The target was the DNA/RNA-binding protein Alba from Thermoproteota.

Target sequence: MAVEENVVVIGKKPVTDYVLAAILLFNEGYDEVIIKGQGNNVSKAVDVYNALANRLQDGIELVDVKIDSVERGRRLVPVIEIKVRRKIV

Starting antibody Fv: VH: QVQLVQSGAEVKKPGASVKVSCKGSGYLIKFFYIHWVRQAPGQRLEWIGEIYPLEDRIKYNQKFKGRVTLTVDISASTAYMELSSLRSEDTAVYYCARLLGTRGFNIWGQGTLVTVSS VL: DVVMTQSPLSLPVTPGEPASISCRSSQSLLYSNGKTYLNWYLQKPGQSPQLLIYGASNRASGVPDRFSGSGSGTDFTLKISRVEAEDVGVYYCMQSFQLPFTFGQGTKVEIK

The predicted pose of the binder on its target:
Amino acid sequence: MAVEENVVVIGKKPVTDYVLAAILLFNEGYDEVIIKGQGNNVSKAVDVYNALANRLQDGIELVDVKIDSVERGRRLVPVIEIKVRRKIV
Amino acid sequence: QVQLVQSGAEVKKPGASVKVSCKGSGYLIKFFYIHWVRQAPGQRLEWIGEIYPLEDRIKYNQKFKGRVTLTVDISASTAYMELSSLRSEDTAVYYCARLLGTRGFNIWGQGTLVTVSS
Amino acid sequence: DVVMTQSPLSLPVTPGEPASISCRSSQSLLYSNGKTYLNWYLQKPGQSPQLLIYGASNRASGVPDRFSGSGSGTDFTLKISRVEAEDVGVYYCMQSFQLPFTFGQGTKVEIK
Repeated sequence: MAVEENVVVIGKKPVTDYVLAAILLFNEGYDEVIIKGQGNNVSKAVDVYNALANRLQDGIELVDVKIDSVERGRRLVPVIEIKVRRKIV
Repeated sequence: QVQLVQSGAEVKKPGASVKVSCKGSGYLIKFFYIHWVRQAPGQRLEWIGEIYPLEDRIKYNQKFKGRVTLTVDISASTAYMELSSLRSEDTAVYYCARLLGTRGFNIWGQGTLVTVSS
Repeated sequence: DVVMTQSPLSLPVTPGEPASISCRSSQSLLYSNGKTYLNWYLQKPGQSPQLLIYGASNRASGVPDRFSGSGSGTDFTLKISRVEAEDVGVYYCMQSFQLPFTFGQGTKVEIK
């Protein structure tokens, strides 16, 4: 499996870290970034998207949101993937 | 400019451990993968592992089976590779490198020669 | 592990002439996102490797346009349209399609 290069996986670090990670990926030349949250981090992934959108305003667009579940033991763990595209003015 | 500066050459006996440092400057080390690669004399380059501090992600080449440990000190902007239970075949130049996705290893450290001899 | 095979392993060249290096992977390096996880590096004598080509065909920043990469799937080629004295060293292909990342044997390019 190839290393997924444009995915920001949300964990326990501050929201601002993940916002900066997305911005750094755009600065390195990626056109799209995926914000991915699982389990307790699904709502936090939305927080990261909202903070990113607030910071970059018309500089980005929401492309797609995937809502899914994965099985971990006896539980279904929710998953969200928020795809954001850099806009070129 | 982005730089990776490694610690100096090391001479070790078999069974010892070595810890090589890789200091990053000109960028925020927390937000990028650091990979470790080595090159034994006359041999091809060999991938050792990767560390990505933002996601607490560490992966190792199974060839090293628990002998390698990768860490990062974010406040010092320094990545470390420790290789234990050294053998003579571990004699190599060890490199750290920064990966940028499909764009490969665009920044490399200068290399650290580790010599394992009796 | 993905096996990377280069040919030739030694390539003596005359300055001003073209050079071509082949790299073959034991499995496709084309991922479902449409990107190819094949890179080329040059290791000049006494130096760290430096990135030349990423994604099979894209020149890294600062790499002269005499270097070009081509291929997809399992067969890849690095070409130097006019070899210069500063191009001597060992050229490596590398796959970043899956862990562990693996390199070819290297192709030593030297002036004859």

All structures and changes in binding described here were predicted by computation, and none was measured.

## Mutant 1: three heavy-chain positions

H:F32Y + H:R98K + H:G101E was predicted to bind worse than the starting design, which served as the first baseline. (H: and L: mark the antibody's heavy and light chains, each numbered sequentially; target residues have no prefix.) In the baseline, H:F32 rested against E28 and H:R98 formed a salt bridge with it, while H:G101 only grazed E5 and target Y30. A new glutamate near E5 may have been repelled, but the mutant could not be placed reliably on the target, and no single substitution could be blamed.

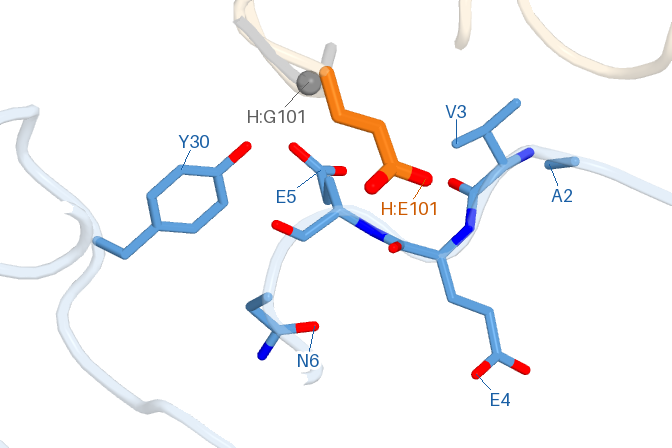
H:G101E laid onto the earlier design's pose, with the old residue in gray, the new side chain in orange and target residues A2, V3, E4, E5, N6 and Y30 in blue. In every panel, a dashed line is a polar contact in that particular model; the discussion ignores those that don't recur across predictions.

## Mutant 2: tyrosine at H:30

With H:K30Y, predicted affinity rose, and this mutant became the baseline. The lysine, in CDR-H1, had formed a salt bridge with D17 on a target helix. Tyrosine hydrogen-bonded to the same aspartate and also packed against it. Exposed salt bridges often contribute little because water competes for both charges, so a stiffer side chain offering both surface contact and a hydrogen bond plausibly suited D17 better.

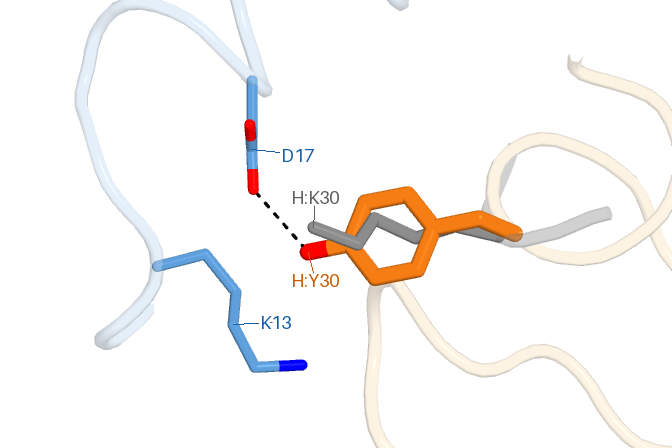
H:K30Y beside target residues K13 and D17.

## Mutant 3: all three heavy-chain loops

H:F32Y + H:L54F + H:L100V ranked far worse than the new baseline. All three original side chains had made packing contacts: H:F32 with E28, H:L54 with Y18, and H:L100 with E28 and target Y30. Enlarging two and shortening the third may have spoiled the fit, although there was no dependable model of the complex to show how.

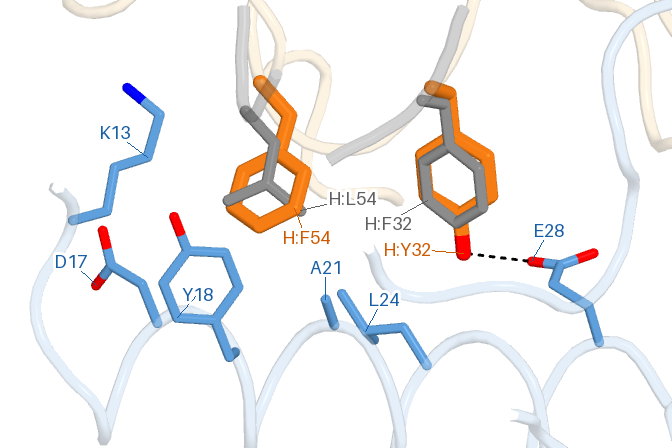
H:L54F and H:F32Y with target residues K13, D17, Y18, A21, L24 and E28.

## Mutant 4: aspartate at H:99

H:L99D was predicted to destabilize the complex severely. This CDR-H3 leucine had no consistent target contact in the baseline, and the mutant's binding geometry was uncertain, so contacts did not explain the loss. One possibility is that the leucine supported the loop's shape in a way that a small, charged aspartate could not.

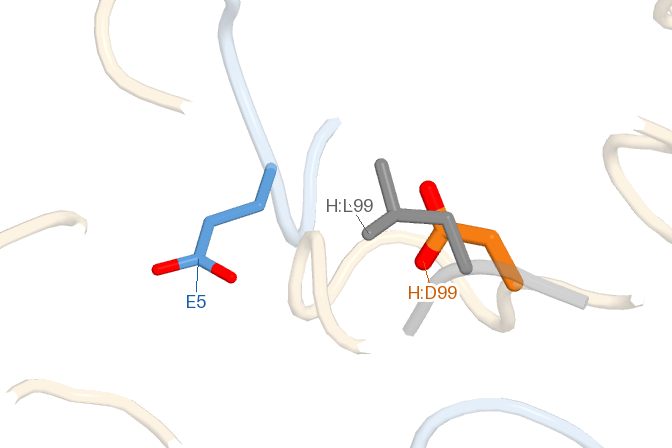
H:L99D shown with target residue E5.

## Mutant 5: CDR-H1 and CDR-L3

H:F31Y + L:S96F + L:F97I was expected to be a much stronger binder, and all three substitutions joined H:K30Y in the baseline. H:Y31 lay against the same helical patch as the phenylalanine had: D17, L20, A21 and L24. In CDR-L3, L:S96 had brushed A2 and V3, whereas L:F96 made no lasting contact. L:I97 only skimmed M1 and A2, without the backbone hydrogen bond that had linked L:F97 to A2.

Elsewhere, L:Y37 gained packing against V3, and H:P53 lost its backbone hydrogen bond to K13. These exchanges did not obviously account for so large a gain, and this mutant alone could not apportion the credit.

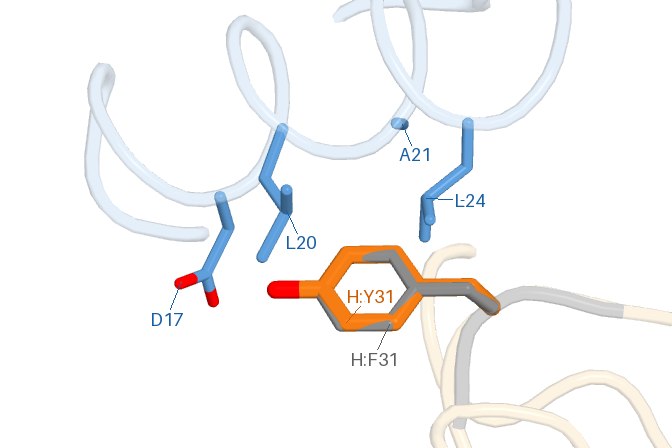
H:F31Y with target residues D17, L20, A21 and L24.

## Mutant 6: rings in CDR-H1 and CDR-H3

Predicted affinity fell with H:Y31F + H:F32S + H:T102Y. H:F31 kept L20, A21 and L24 but lost D17, and the small H:S32 no longer packed against E28. H:Y102 still touched E5, though without either of the threonine's hydrogen bonds. H:Y27 also lost its packing with L20. A backbone hydrogen bond between L:I97 and A2 and new contact between L:F101 and V3 apparently did not make up for these losses.

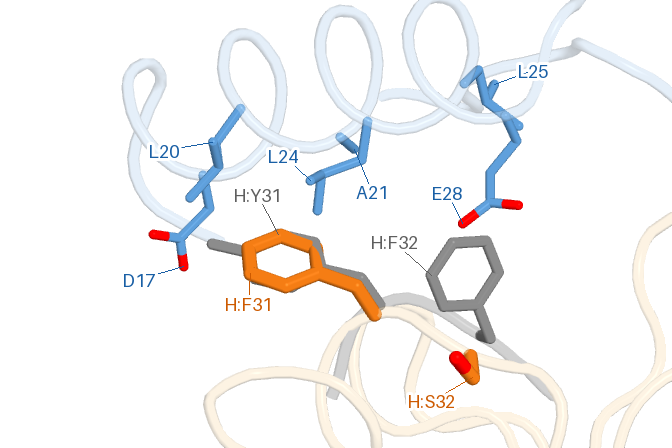
H:Y31F and H:F32S with target residues D17, L20, A21, L24, L25 and E28.

## Mutant 7: tryptophan at H:100

H:L100W was predicted to bind much worse. The leucine had sat against E28 and target Y30, where a helix gives way to a loop. No trustworthy arrangement of the complex emerged with tryptophan. Its broad, rigid ring system may have been too large for a site that accommodated leucine, even though both side chains are hydrophobic.

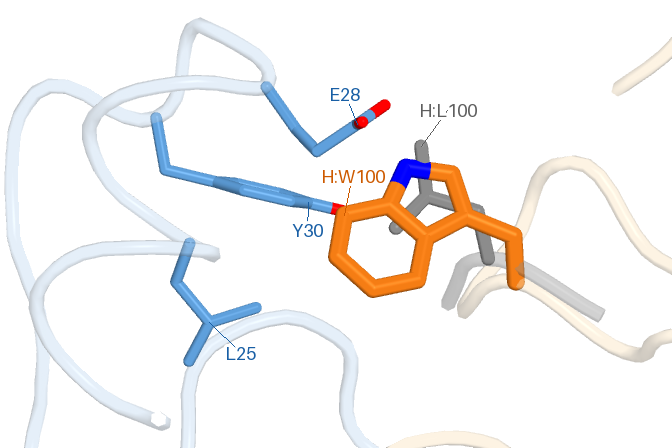
H:L100W with target residues L25, E28 and Y30.

## Mutant 8: lysine at H:102

H:T102K ranked far below the baseline. Threonine had held E5 through packing and through hydrogen bonds from both its backbone and its side chain. Lysine kept only the packing and formed no salt bridge, despite its complementary charge. H:R103 gained a hydrogen bond to the E28 backbone and L:K35 came against E5, but the close polar contacts of the short threonine seemed to be worth more.

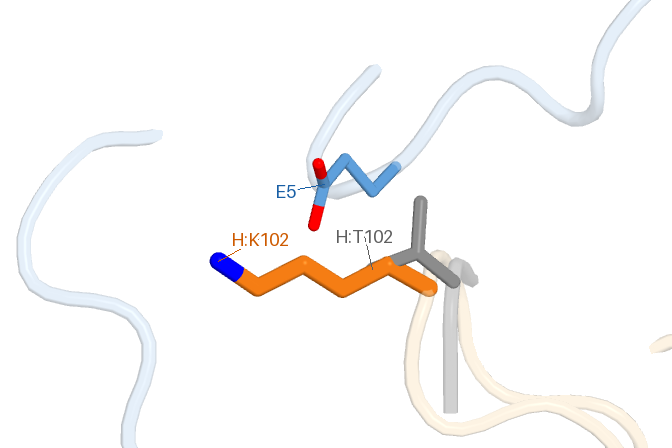
H:T102K beside target residue E5.

## Mutant 9: aspartate at L:31

L:Y31D sharply lowered predicted affinity. This CDR-L1 tyrosine had lain against A2 near the target's N-terminus, whereas aspartate touched M1 instead. L:Y37 lost both its contact with A2 and its hydrogen bond to the V3 backbone, although L:F101 picked up A2. The two tyrosines probably held this segment together, so removing one ring disturbed the other's contacts.

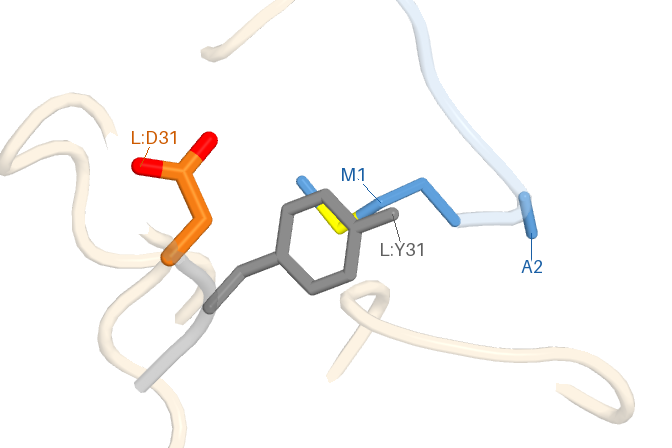
L:Y31D beside target residues M1 and A2.

## Mutant 10: CDR-H3 and CDR-L1

H:L100W + H:R103V + L:Y37I was expected to be a far weaker binder. In the baseline, H:L100 met E28 and target Y30, H:R103 grazed that same tyrosine, and L:Y37 packed against A2 and V3 while hydrogen-bonding to the V3 backbone. The mutant's contacts could not be assigned with confidence. Isoleucine lacks tyrosine's hydroxyl, but H:L100W had already been very costly alone, leaving the effects of the other two unknown.

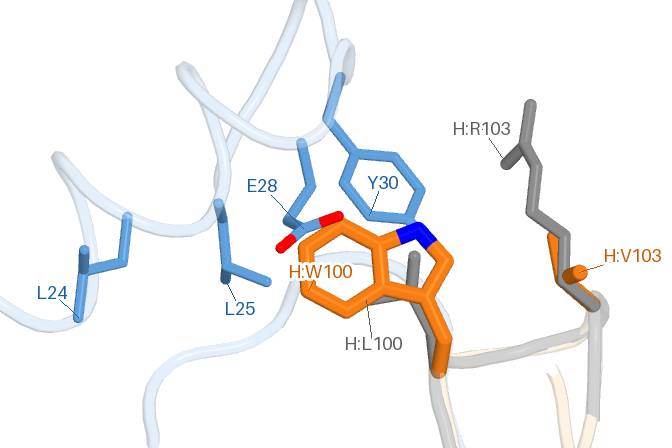
H:L100W and H:R103V laid onto the earlier design's pose, with target residues L24, L25, E28 and Y30.

## Mutant 11: histidine at H:31

The H:Y31H mutant ranked worse. Histidine preserved the packing with L20, A21 and L24, but replaced tyrosine's packing against D17 with a hydrogen bond to that residue's backbone. H:F32 also gained contact with L24. The smaller ring may have covered the helix less fully, at a cost that the new contacts did not repay.

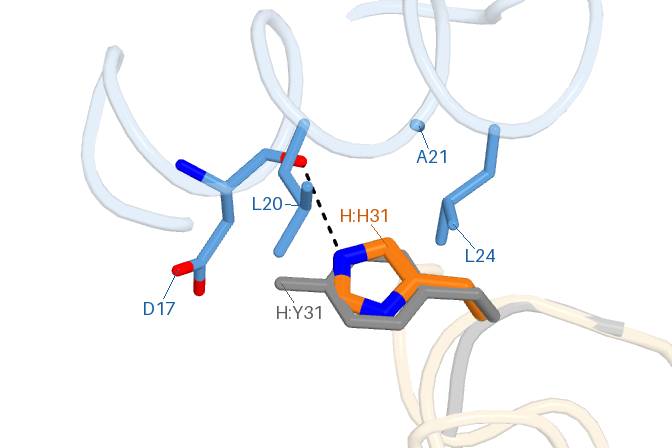
H:Y31H with target residues D17, L20, A21 and L24.

## Mutant 12: phenylalanine at H:31

On its own, the reversion H:Y31F was predicted to bind far worse. Phenylalanine still met D17, L20, A21 and L24. The contact changes lay in CDR-H3, where H:T102 lost its backbone hydrogen bond to E5 and H:L100 gained one to target Y30.

This comparison isolated the tyrosine hydroxyl as important in this baseline, although the local contacts did not reveal why. The same substitution had accompanied a smaller loss in mutant 6, a reminder that an effect can depend on the other residues present.

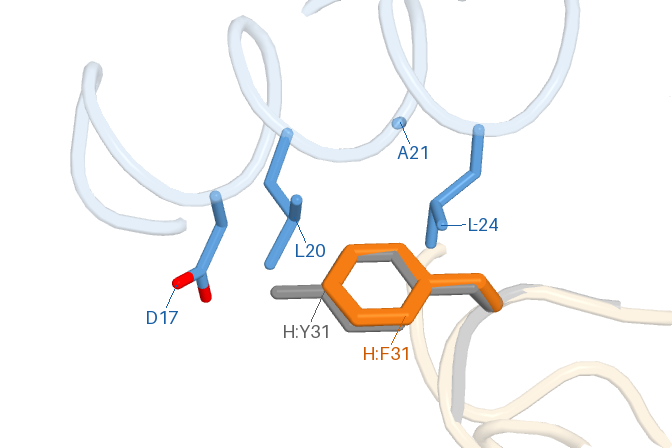
H:Y31F with target residues D17, L20, A21 and L24.

## Mutant 13: CDR-H2 and CDR-H3

For H:P53Q + H:L100Y + H:T102N, predicted affinity fell steeply. H:P53 had only brushed K13, but H:L100 had packed against E28 and target Y30, and H:T102 had hydrogen-bonded to E5. The mutant's position on the target remained unresolved. A bulky ring at H:100, altered hydrogen-bond geometry at H:102 or the loss of proline's rigidity could each have contributed.

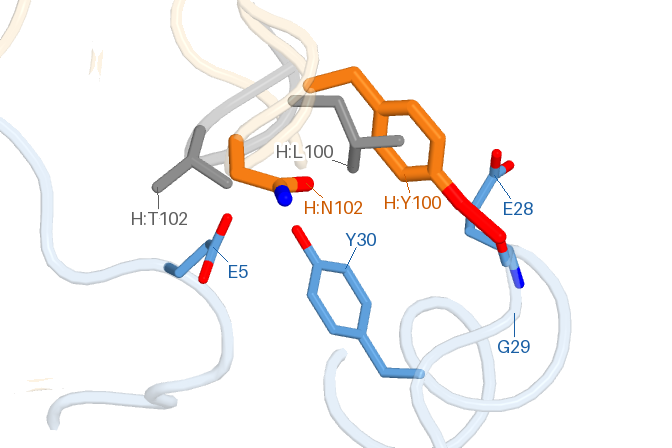
H:L100Y and H:T102N with target residues E5, E28, G29 and Y30.

## Mutant 14: aspartate at H:103

The charge reversal H:R103D was predicted to destabilize the complex greatly. Both arginine and aspartate made only glancing contact with target Y30, but neighboring H:T102 lost its backbone hydrogen bond to E5. CDR-H3 faced the acidic E5 and E28, so a negative charge here may have been unfavorable even without touching them.

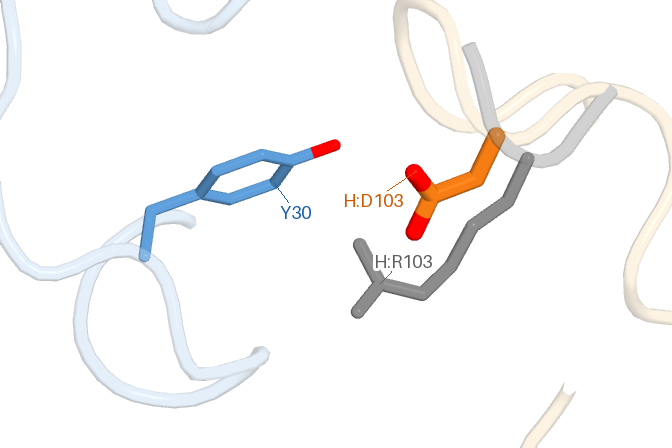
H:R103D beside target residue Y30.

## Mutant 15: lysine at H:30

Restoring the original residue with H:Y30K ranked far worse. The salt bridge to D17 returned in place of tyrosine's hydrogen bond and packing. H:Y31 gained a hydrogen bond to D17, H:L54 packed against it, and L:I97 made a backbone hydrogen bond with A2. However, H:Y27 lost its packing with L20 and L24, and H:D56 lost its salt bridge to K12. The result agreed with mutant 2 and suggested that tyrosine also helped seat the surrounding loops.

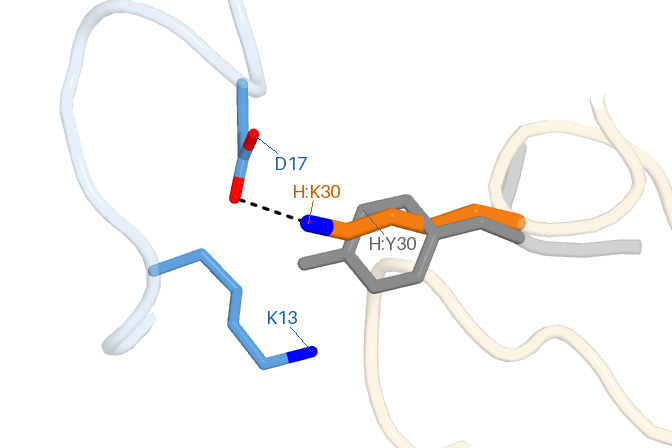
H:Y30K beside target residues K13 and D17.

## Mutant 16: valine at H:100

H:L100V was expected to give a much weaker binder. Valine kept contact with target Y30 and added a backbone hydrogen bond to it, but no longer packed against E28. H:T102 lost its backbone hydrogen bond to E5, while H:R103 and L:I97 gained hydrogen bonds to the backbones of E28 and A2, respectively. Taken with the tryptophan result, this pointed to a narrow size preference, with leucine long enough to reach both partners without crowding them.

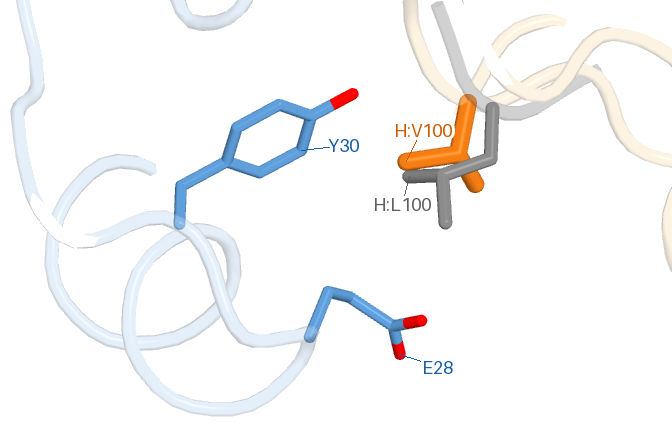
H:L100V with target residues E28 and Y30.

## Mutant 17: arginine at H:30

H:Y30R brought a large drop in predicted affinity. It removed the tyrosine that had packed against and hydrogen-bonded to D17, and the resulting complex was too uncertain to interpret. Arginine can pair with aspartate, but, as with lysine, a flexible positive side chain seemed a poor replacement for the ring.

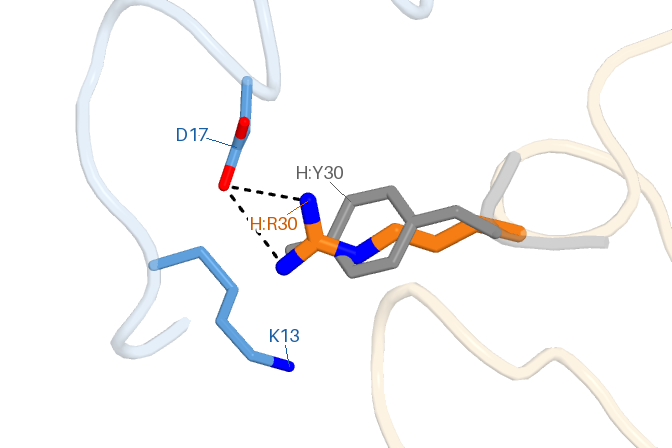
H:Y30R with target residues K13 and D17.

## Mutant 18: CDR-H1 and CDR-L1

H:Y27M + H:Y30M + L:Y31D ranked much worse. The three tyrosines had engaged different residues: H:Y27 met L20 and L24, H:Y30 met D17, and L:Y31 met A2. No reliable binding mode was found for the mutant. Methionine offers neither a flat ring nor a hydroxyl, but L:Y31D had caused a large predicted loss alone, so the methionines could not be judged separately.

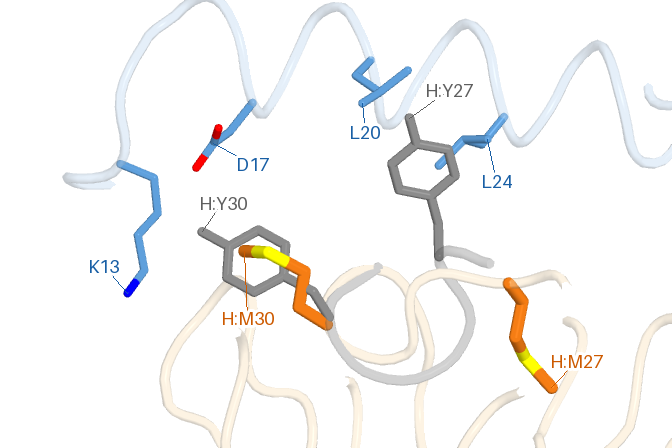
H:Y30M and H:Y27M laid onto the earlier design's pose, with target residues K13, D17, L20 and L24.

## The resulting design and the target's preferences

The best design was mutant 5, which carried H:K30Y + H:F31Y + L:S96F + L:F97I. It was predicted to bind far better than the starting antibody, and its interface was modelled with confidence.

Final sequences: VH: QVQLVQSGAEVKKPGASVKVSCKGSGYLIYYFYIHWVRQAPGQRLEWIGEIYPLEDRIKYNQKFKGRVTLTVDISASTAYMELSSLRSEDTAVYYCARLLGTRGFNIWGQGTLVTVSS VL: DVVMTQSPLSLPVTPGEPASISCRSSQSLLYSNGKTYLNWYLQKPGQSPQLLIYGASNRASGVPDRFSGSGSGTDFTLKISRVEAEDVGVYYCMQFIQLPFTFGQGTKVEIK

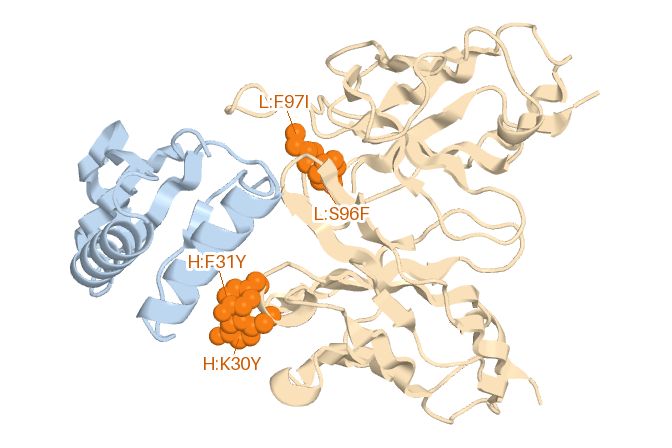
The whole final complex, with the target in pale blue, the binder in pale orange and side chains that differ from the start as orange spheres.

Along the target helix from D17 to L24, the predictions favored tyrosines in CDR-H1. The evidence was clearest at H:30, where tyrosine outranked lysine and arginine, and at H:31, where it outranked phenylalanine and histidine. H:Y27 extended this patch. In CDR-H3, they favored a medium-sized leucine at H:100 against E28 and target Y30, and a short, hydrogen-bonding threonine at H:102 against E5. The target's N-terminus was held by the rings of L:Y31 and L:Y37, with H:L99 also meeting V3 in the final design.

Other contacts were retained but never tested singly: H:F32 and H:R98 with E28, H:L54 with Y18, H:E55 with V9, and the salt bridges from H:D56 to K12 and K13. The contributions of the two CDR-L3 substitutions likewise remained unknown.

The predictions argued against aspartate at H:99, H:103 or L:31, against enlarging or shortening H:L100, and against choosing a positive residue merely because an acidic one was nearby. At D17 and E5, they favored neutral side chains that combined close packing with hydrogen bonds.